# Substitutions in a nanobody against a TenA family regulator

The starting design was a 113-residue nanobody directed at a bacterial TenA family transcriptional regulator. All structures and binding effects described here were predicted by computation, and none was measured.

Target sequence: MSKVTETSSATRARSVHHPSVKRELSESPHPDWVQRMIPGLQRELAEVLDCPLFRATVEGPLPERSWRNTVKEFFGVVESFPKYMGISLAKTTFGRRPGDALARDWLIGNIRTEARHAQWYIDWAVGLGIRYEELVEHRPGPEVLAVQEFLWSMAYRGSLAESFAAVNYAIEGSTGEWTRLVIPAFRQYFGDDKQTLMWLVEHAEYDDAHPREALELIKLTVTDEADQRKTEYAARRSLQLFRRGFDACHTLHTAPGRGLDPHAL

Starting nanobody: DVQLVESGGGLVQPGGSLRLSCAASESSFFLPVMAWYRQGPGEQRELVAVIVSESFIKYADSVKGRFTISRDNAKNMVYLLMSNLRPEDTAVYYCNRGAAGPWGQGTQVTVSS

This is the structural model for those sequences.
Amino acid sequence: MSKVTETSSATRARSVHHPSVKRELSESPHPDWVQRMIPGLQRELAEVLDCPLFRATVEGPLPERSWRNTVKEFFGVVESFPKYMGISLAKTTFGRRPGDALARDWLIGNIRTEARHAQWYIDWAVGLGIRYEELVEHRPGPEVLAVQEFLWSMAYRGSLAESFAAVNYAIEGSTGEWTRLVIPAFRQYFGDDKQTLMWLVEHAEYDDAHPREALELIKLTVTDEADQRKTEYAARRSLQLFRRGFDACHTLHTAPGRGLDPHAL
Amino acid sequence: DVQLVESGGGLVQPGGSLRLSCAASESSFFLPVMAWYRQGPGEQRELVAVIVSESFIKYADSVKGRFTISRDNAKNMVYLLMSNLRPEDTAVYYCNRGAAGPWGQGTQVTVSS
């Protein structure tokens, strides 16, 4: 173990921001408006987790064609995650409140972390039999495009809190939950193939702090009841669109009442 | 982080019932995927039940029809109602967020006459 504890100046010199700014992202009691917001968002998250794709995945066998389609459809969203945060970073300004300094430091670190996730996602896609060119040239259908464009809209036109609510709280947070739900099926299918599974593993088992920290940043930046409503709307609509995106990736192959061969994906 | 505390275990006769509880620490934004696992002496941990919502629950075949998982989001509680208990249900029971750690101490259920 290094002797860093003996020289607080040296420890501070390695930090991107003041240590007291980092401590303010520790979990705090929820204000009333957050307490009122959470039950509705939990219902929307339950709808995402309840989608037919995830039910089929849990029941087994792994719906391979639906997952190949899903992974292709959502690549643009996953690949853009550091870009959304880059736009959020541009909204931060040192000012009267510590929220912007905390947000800036958090975003720089999170962008660095997320930069590696695109390659892990590509590895997952290749493991599912998708060619690299097929993945990066894929154009999403209307439902996943709506997810992608809503997140761009929140990043570009929304407040910092709206951007955090849509991108880092709702979409990233729900991704931790759905990856936990589906990863046992993927482990059964791929065995010990660590390269193929890394994106899922990172989101299911190790990426547990960012959405909670995003909520703390939201609490520090939302200023009035109108901002609270916009922030709740951003999170809620993100989850609603996410559910529709997953449905489209699965429904295109299994549309009810049409008599389509389930194996024809 | 969310801390999970199991309780409600005990000694019960075959055919009896117990209700296990899992208390989560202060609320998080998300409705976590929650599960009950159990581990008998010298055995590997096995899935008992998973709950996503009231309409999306999965049970291990060995407990289907006898156990009921439920949750109370207002109280941050998850429950496992165990009915018609059998000696083979003897195990330490754990709640968890899906298949991932960390694991708590669990709660012991012993079924014997």
């Amino acid at each position: 173990m290094s002797k860093v504890t003996e020289t607080s100046s040296a420890t501070r010199a390695r930090s991107v921001h003041h240590p007291s700014v980092k401590r303010e992202l520790s979990e705090s009691p929820h204000p009333d408006w957050v307490q009122r917001m959470i039950p509705g968002l939990q219902r929307e998250l339950a709808e995402v987790l309840d989608c037919p794709l995830f039910r089929a995945t849990v029941e087994g066998p792994l719906p391979e064609r639906s997952w190949r389609n899903t992974v292709k459809e959502f690549f643009g969203v996953v690949e853009s995650f550091p870009k959304y945060m880059g736009i959020s970073l541009a909204k931060t300004t040192f000012g009267r409140r510590p929220g912007d300094a905390l947000a800036r430091d958090w975003l720089i670190g999170n962008i660095r972390t997320e930069a590696r996730h695109a390659q892990w996602y590509i590895d997952w896609a290749v493991g599912l039999g998708i060619r690299y060119e097929e993945l990066v040239e894929h154009r999403p259908g209307p439902e996943v495009l709506a997810v992608q464009e809503f997140l761009w809209s929140m990043a570009y036109r929304g407040s910092l809190a709206e951007s955090f609510a849509a991108v880092n709280y709702a979409i990233e947070g729900s991704t931790g939950e759905w990856t936990r739900l589906v990863i046992p099926a993927f482990r059964q299918y791929f065995g010990d193939d660590k390269q193929t599974l890394m994106w899922l593993v990172e989101h299911a088992e190790y990426d547990d702090a960012h959405p909670r920290e995003a909520l703390e940043l939201i609490k520090l930046t939302v200023t009035d009841e109108a901002d609270q409503r916009k922030t709740e709307y951003a999170a809620r609509r993100s989850l609603q669109l996410f559910r529709r995106g997953f449905d489209a990736c699965h429904t295109l192959h299994t549309a009810p009442g049409r008599g389509l061969d389930p194996h024809a994906l | 982080d969310v801390q999970l505390v199991e309780s409600g275990g005990g000694l019960v006769q075959p055919g009896g019932s117990l209700r296990l509880s899992c208390a989560a620490s202060e609320s998080s934004f998300f409705l976590p995927v929650m599960a009950w696992y159990r581990q008998g002496p010298g055995e590997q941990r096995e899935l008992v039940a998973v709950i996503v919502s009231e309409s999306f629950i999965k049970y291990a075949d060995s407990v289907k029809g006898r156990f009921t998982i439920s949750r109370d989001n207002a109280k941050n509680m998850v429950y496992l109602l165990m009915s018609n208990l059998r000696p083979e249900d003897t195990a330490v029971y754990y709640c968890n967020r899906g298949a991932a750690g960390p694991w708590g101490q669990g709660t012991q259920v012993t079924v014997s006459s």

Numbering runs sequentially along each chain and follows no antibody scheme. The nanobody sat on a largely helical surface. From CDR1, Phe29 and Phe30 lay against a target patch including Leu41, Leu45 and Tyr169, while Val33 met target Leu181. From CDR2, Val52 and Phe56 covered target Leu49 and Leu181. In CDR3, Arg97 formed a salt bridge with target Glu177.

Each variant carried one binder substitution and was compared with the running best, initially this design.

## Lys58His

Given Lys58His, predicted binding to the target rose. This CDR2 lysine had rested against target Val58 and hydrogen-bonded to its backbone. Histidine kept both interactions and also reached target Glu59, suggesting that the compact polar ring fitted better. Elsewhere, binder Ala100 gained contact with target Glu205, and binder Phe30 left target Ala170. This variant became the running best.

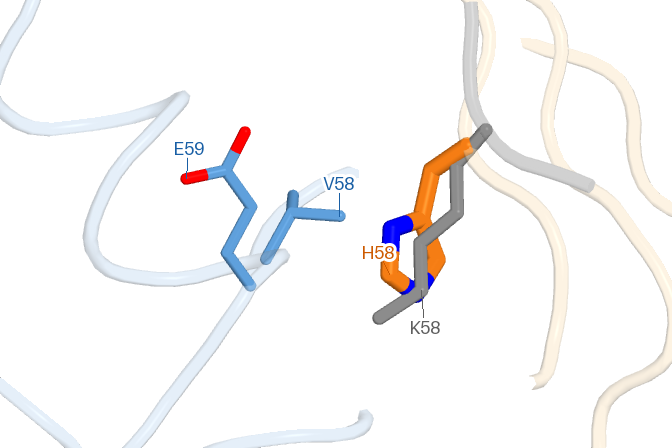
Lys58His, with the old side chain in gray, the new one in orange, and target Val58 and Glu59 in blue. The close-ups each come from a single predicted structure, whose polar contacts are dashed; only those that persist from model to model count as bonds in the text.

## Leu31Ile

Incorporating Leu31Ile left predicted affinity about the same. In the running best, this CDR1 leucine had no consistent target contact, and isoleucine found none either, which probably made the difference in branching unimportant. Leu31 was kept.

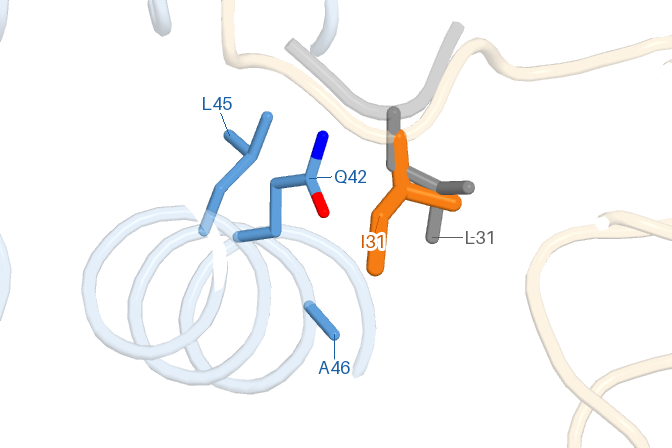
Leu31Ile with target Gln42, Leu45 and Ala46.

## Phe29Glu

For the Phe29Glu variant, computed affinity rose relative to the running best. By this stage the CDR1 phenylalanine only grazed target Gln42, and the glutamate only brushed target Arg212. Trading an underused hydrophobic ring for an acid near a positive charge may have helped, but such faint contacts did not establish a cause. Glu29 was carried forward with His58.

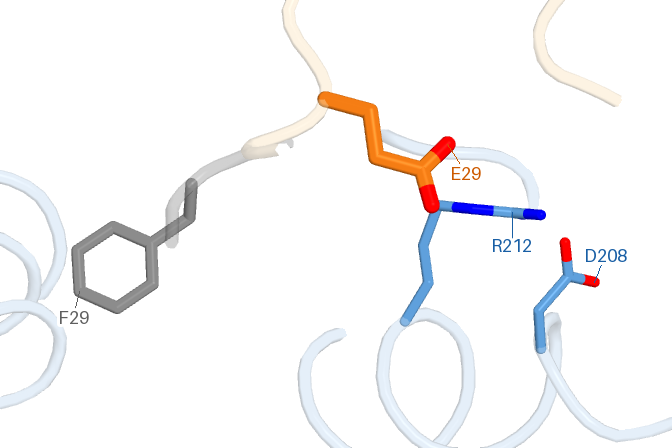
Phe29Glu with target Asp208 and Arg212, the old binder laid onto the new pose.

## Val33Met

Following Val33Met, the nanobody was predicted to bind much more weakly. The CDR1 valine had nestled against target Leu181. Methionine kept that contact and added target Arg180, while binder Pro32 gained target Leu45. The added contacts did not explain the loss, though a long, flexible chain may have fitted poorly where a short, branched one had sat. Val33 stayed.

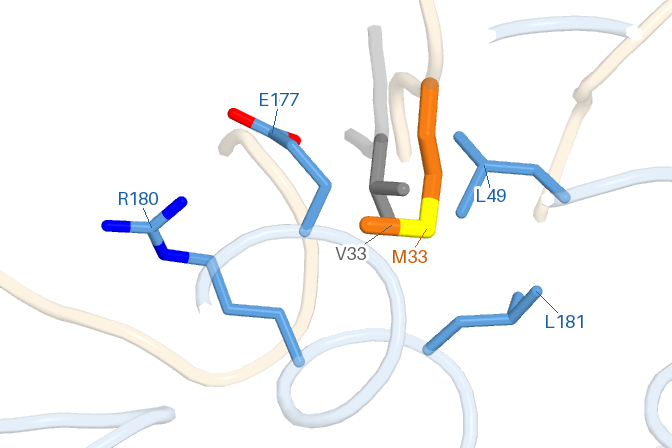
Val33Met with target Leu49, Glu177, Arg180 and Leu181.

## Phe30Leu

The binder was changed by Phe30Leu, and a large impairment of modelled binding followed. This CDR1 phenylalanine had touched target Gln42 and Leu45, whereas leucine reached only Leu45. The broad ring probably covered the helix in a way the smaller side chain could not. Phe30 was retained.

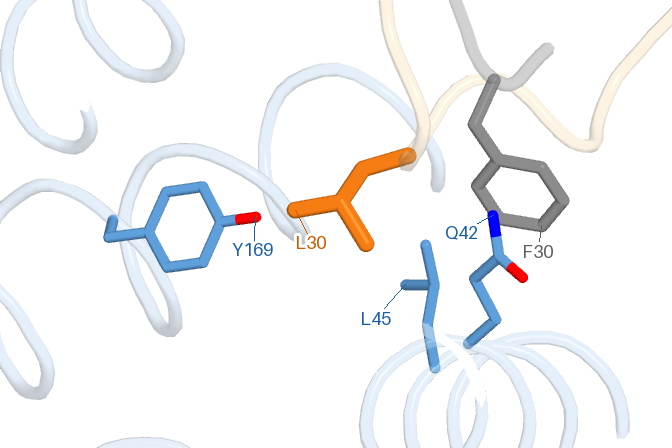
Phe30Leu with target Gln42, Leu45 and Tyr169, the old binder laid onto the new pose.

## His58Ile

With His58Ile, predicted binding dropped sharply. Isoleucine still leaned on target Val58 but lost the hydrogen bond to its backbone and the contact with target Glu59. Both lysine and histidine had supplied that bond, so a side-chain donor probably mattered. Other changes may have contributed: binder Phe56 left target Val58, and binder Glu26 approached the similarly charged target Glu27. His58 stayed.

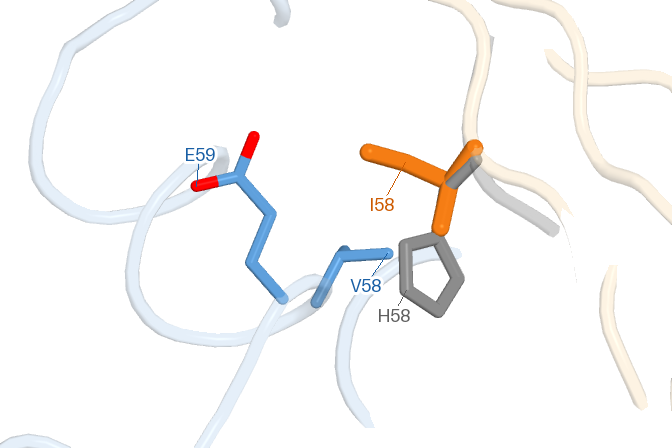
His58Ile with target Val58 and Glu59.

## Phe56Lys

Incorporating Phe56Lys greatly reduced predicted affinity. The CDR2 ring had lain against target Asp50, Arg55, Val58 and Leu181. With lysine, the nanobody could not be placed reliably, so its new contacts were unknown. A positive charge would plausibly be unwelcome among hydrophobic residues and beside an arginine. The substitution was dropped.

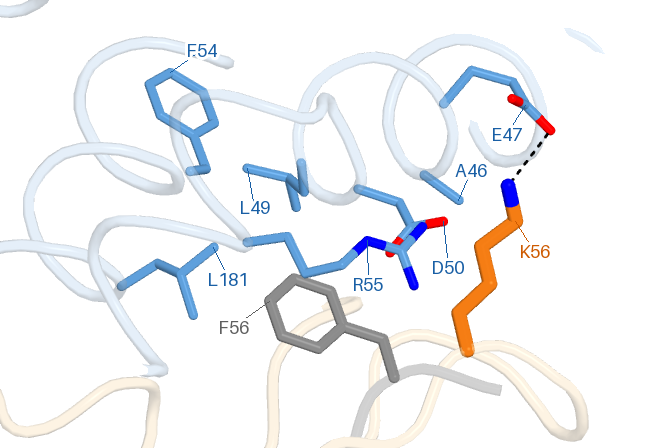
Phe56Lys with target residues including Leu49, Asp50, Arg55 and Leu181.

## Ala99Leu

For the Ala99Leu variant, modelled affinity fell relative to the running best. The CDR3 alanine had touched target Pro184. The variant adopted a different pose, with leucine against target Leu41, Leu45, Tyr169 and Gly173 and its backbone hydrogen-bonded to Tyr169. The larger side chain may have found this hydrophobic patch at the expense of the overall fit. Ala99 was kept.

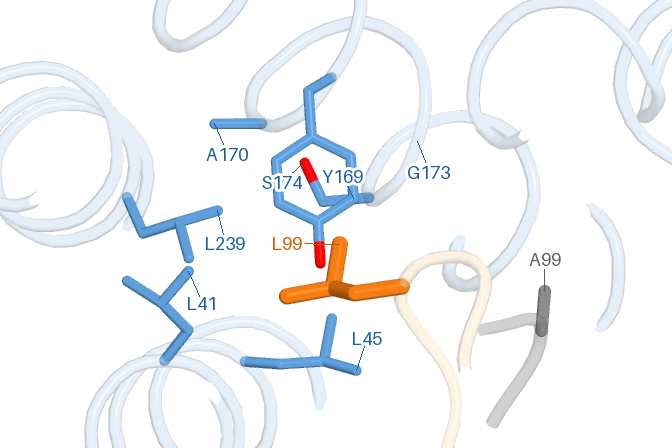
Ala99Leu with target residues including Leu41, Leu45, Tyr169 and Gly173, the old binder laid onto the new pose.

## Ser55Leu

Following Ser55Leu, the nanobody was expected to bind far more weakly. The CDR2 serine had made a backbone hydrogen bond to target Arg55, and the variant yielded no dependable pose. Leucine has the same backbone groups, so the difficulty may have lain in its bulk or its effect on the loop's shape. Ser55 stayed.

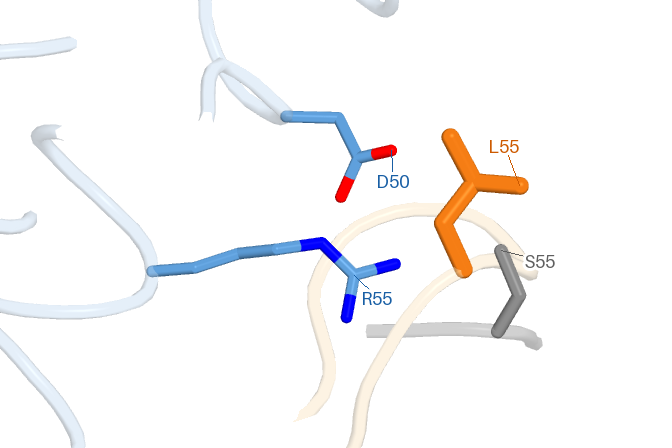
Ser55Leu with target Asp50 and Arg55.

## Arg97Ser

The binder was changed by Arg97Ser, and predicted binding was severely impaired. The CDR3 arginine had formed a salt bridge with target Glu177 and lain along target Arg180 despite their shared charge. No trustworthy arrangement emerged with serine, which probably lacked both the reach and the charge needed here. Arg97 was retained.

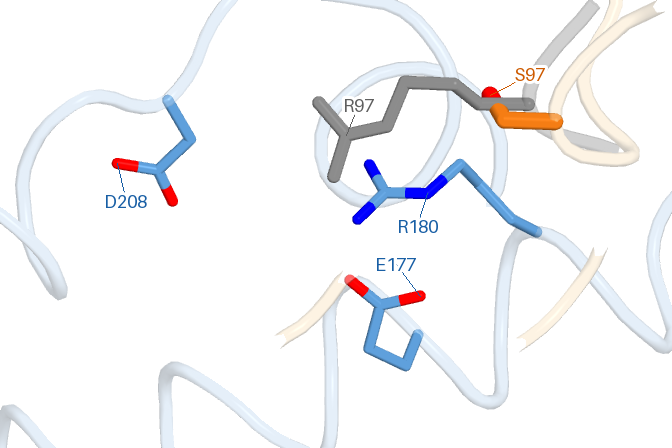
Arg97Ser with target Glu177, Arg180 and Asp208.

## Ala100Arg

Given Ala100Arg, computed binding dropped steeply. This CDR3 alanine had sat against target Arg180 and Glu205. Arginine gained a salt bridge to Glu205 and a hydrogen bond to target Tyr206 but gave up Arg180, while binder Ala99 lost target Pro184. The new polar interactions apparently did not compensate for disturbing the loop's close fit. Ala100 stayed.

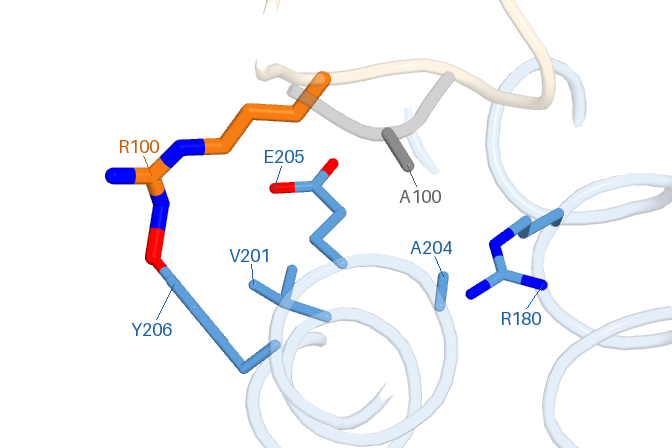
Ala100Arg with target residues including Arg180, Glu205 and Tyr206.

## Val33Ala

Incorporating Val33Ala reduced predicted affinity. Where valine had pressed against target Leu181, alanine only skimmed it and target Leu49. New hydrogen bonds from binder Ser53 and Ser55 to target Asp50 did not make up the difference. Together with the larger loss for methionine, this suggested a site suited to valine's size, and Val33 was kept.

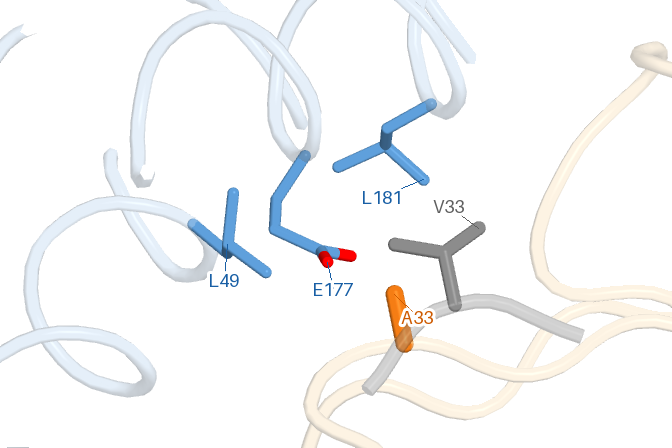
Val33Ala with target Leu49, Glu177 and Leu181.

## Gly98Ser

For the Gly98Ser variant, expected affinity fell below that of the running best. The CDR3 glycine had made glancing contact with target Arg180, and serine added only equally faint contacts with target Ala204 and Glu205. These did not explain the decline, although the loop may have needed glycine's backbone freedom. Gly98 stayed.

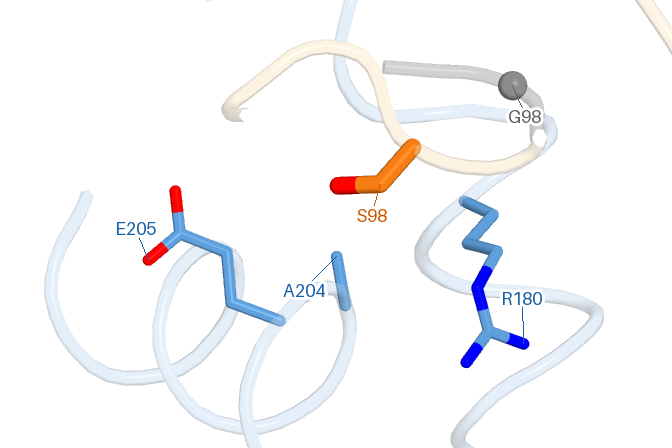
Gly98Ser with target Arg180, Ala204 and Glu205.

## Ser55Lys

Following Ser55Lys, the nanobody was predicted to bind much more weakly. Lysine preserved the backbone hydrogen bond to target Arg55 and added a salt bridge to target Glu47, so the contacts offered no clear cause. Since leucine had also fared badly, this CDR2 position seemed to prefer a small residue. Ser55 was again kept.

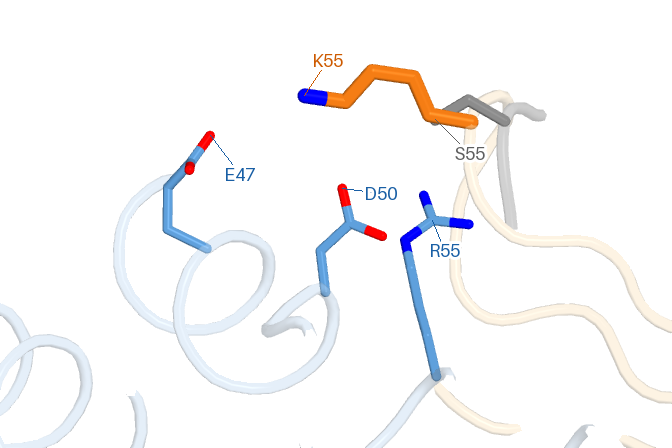
Ser55Lys with target Glu47, Asp50 and Arg55.

## Phe56Leu

The binder was changed by Phe56Leu, and modelled binding suffered heavily. Leucine held on to target Arg55 and Leu181 but lost target Asp50 and Val58. The pose shifted, separating binder His58 from target Glu59 and binder Ala99 from target Pro184, and breaking the salt bridge from binder Arg97 to target Glu177. The full ring appeared to seat the wider interface, and Phe56 stayed.

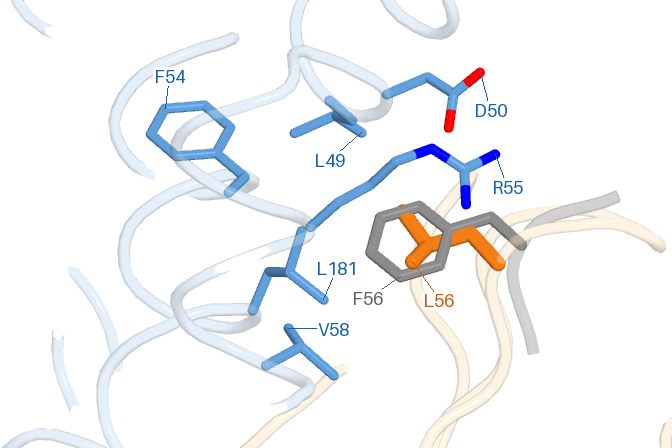
Phe56Leu with target residues including Asp50, Arg55, Val58 and Leu181.

## Pro32Leu

With Pro32Leu, predicted binding rose. The CDR1 proline had touched target Leu49 and Glu177. Leucine spread across target Leu45, Ala46 and Leu49 and made a backbone hydrogen bond to Glu177. It offered more hydrophobic surface and the backbone NH that proline lacks, either of which may have helped.

Nearby, binder Glu26 gained a salt bridge with target Arg212 while nearing the like charge of target Glu27. Binder Glu29 reached target Ile38, and binder Phe30 left target Gln42. This variant became the running best.

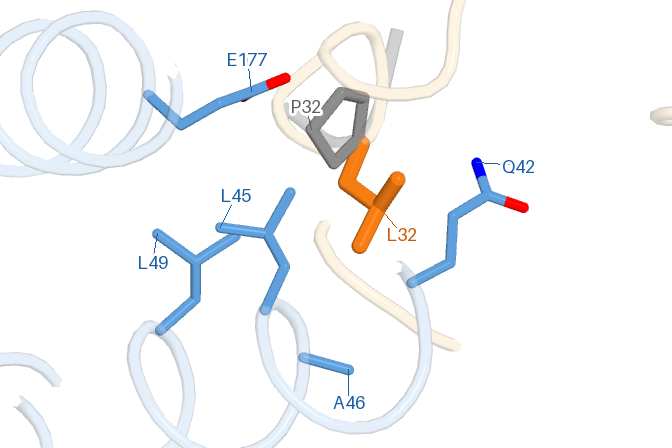
Pro32Leu with target Gln42, Leu45, Ala46, Leu49 and Glu177.

## Phe29Glu + Pro32Leu + Lys58His

The best design overall combined Phe29Glu + Pro32Leu + Lys58His. It was predicted to bind far better than the start, with a confidently modelled interface. In this complex, binder Glu29 had settled against target Ile38 and Leu41, with hydrogen bonds to target Gln42 and Tyr169.

Final nanobody: DVQLVESGGGLVQPGGSLRLSCAASESSEFLLVMAWYRQGPGEQRELVAVIVSESFIHYADSVKGRFTISRDNAKNMVYLLMSNLRPEDTAVYYCNRGAAGPWGQGTQVTVSS

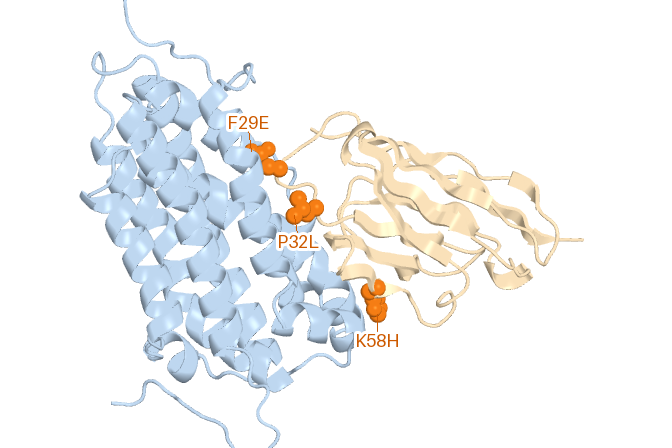
The whole final complex, with the target in pale blue, the binder in pale orange and the side chains that differ from the start as orange spheres.

## What this target wants from a binder

The predictions favored closely fitted hydrophobic cover over target Leu45, Leu49 and Leu181. On the binder, that meant aromatic rings at positions 30 and 56, leucine at 32 and valine at 33. Around this core, they favored arginine at binder position 97 near target Glu177 and Asp208, histidine at 58 beside target Val58, and glutamate over phenylalanine at 29.

They disfavored replacing either core ring with leucine, putting lysine at binder position 56, resizing Val33, removing the polar group at 58 or shortening Arg97. Binder positions 55, 98, 99 and 100 did best when left small. Larger side chains there lowered predicted affinity even when they gained hydrophobic contacts or a salt bridge.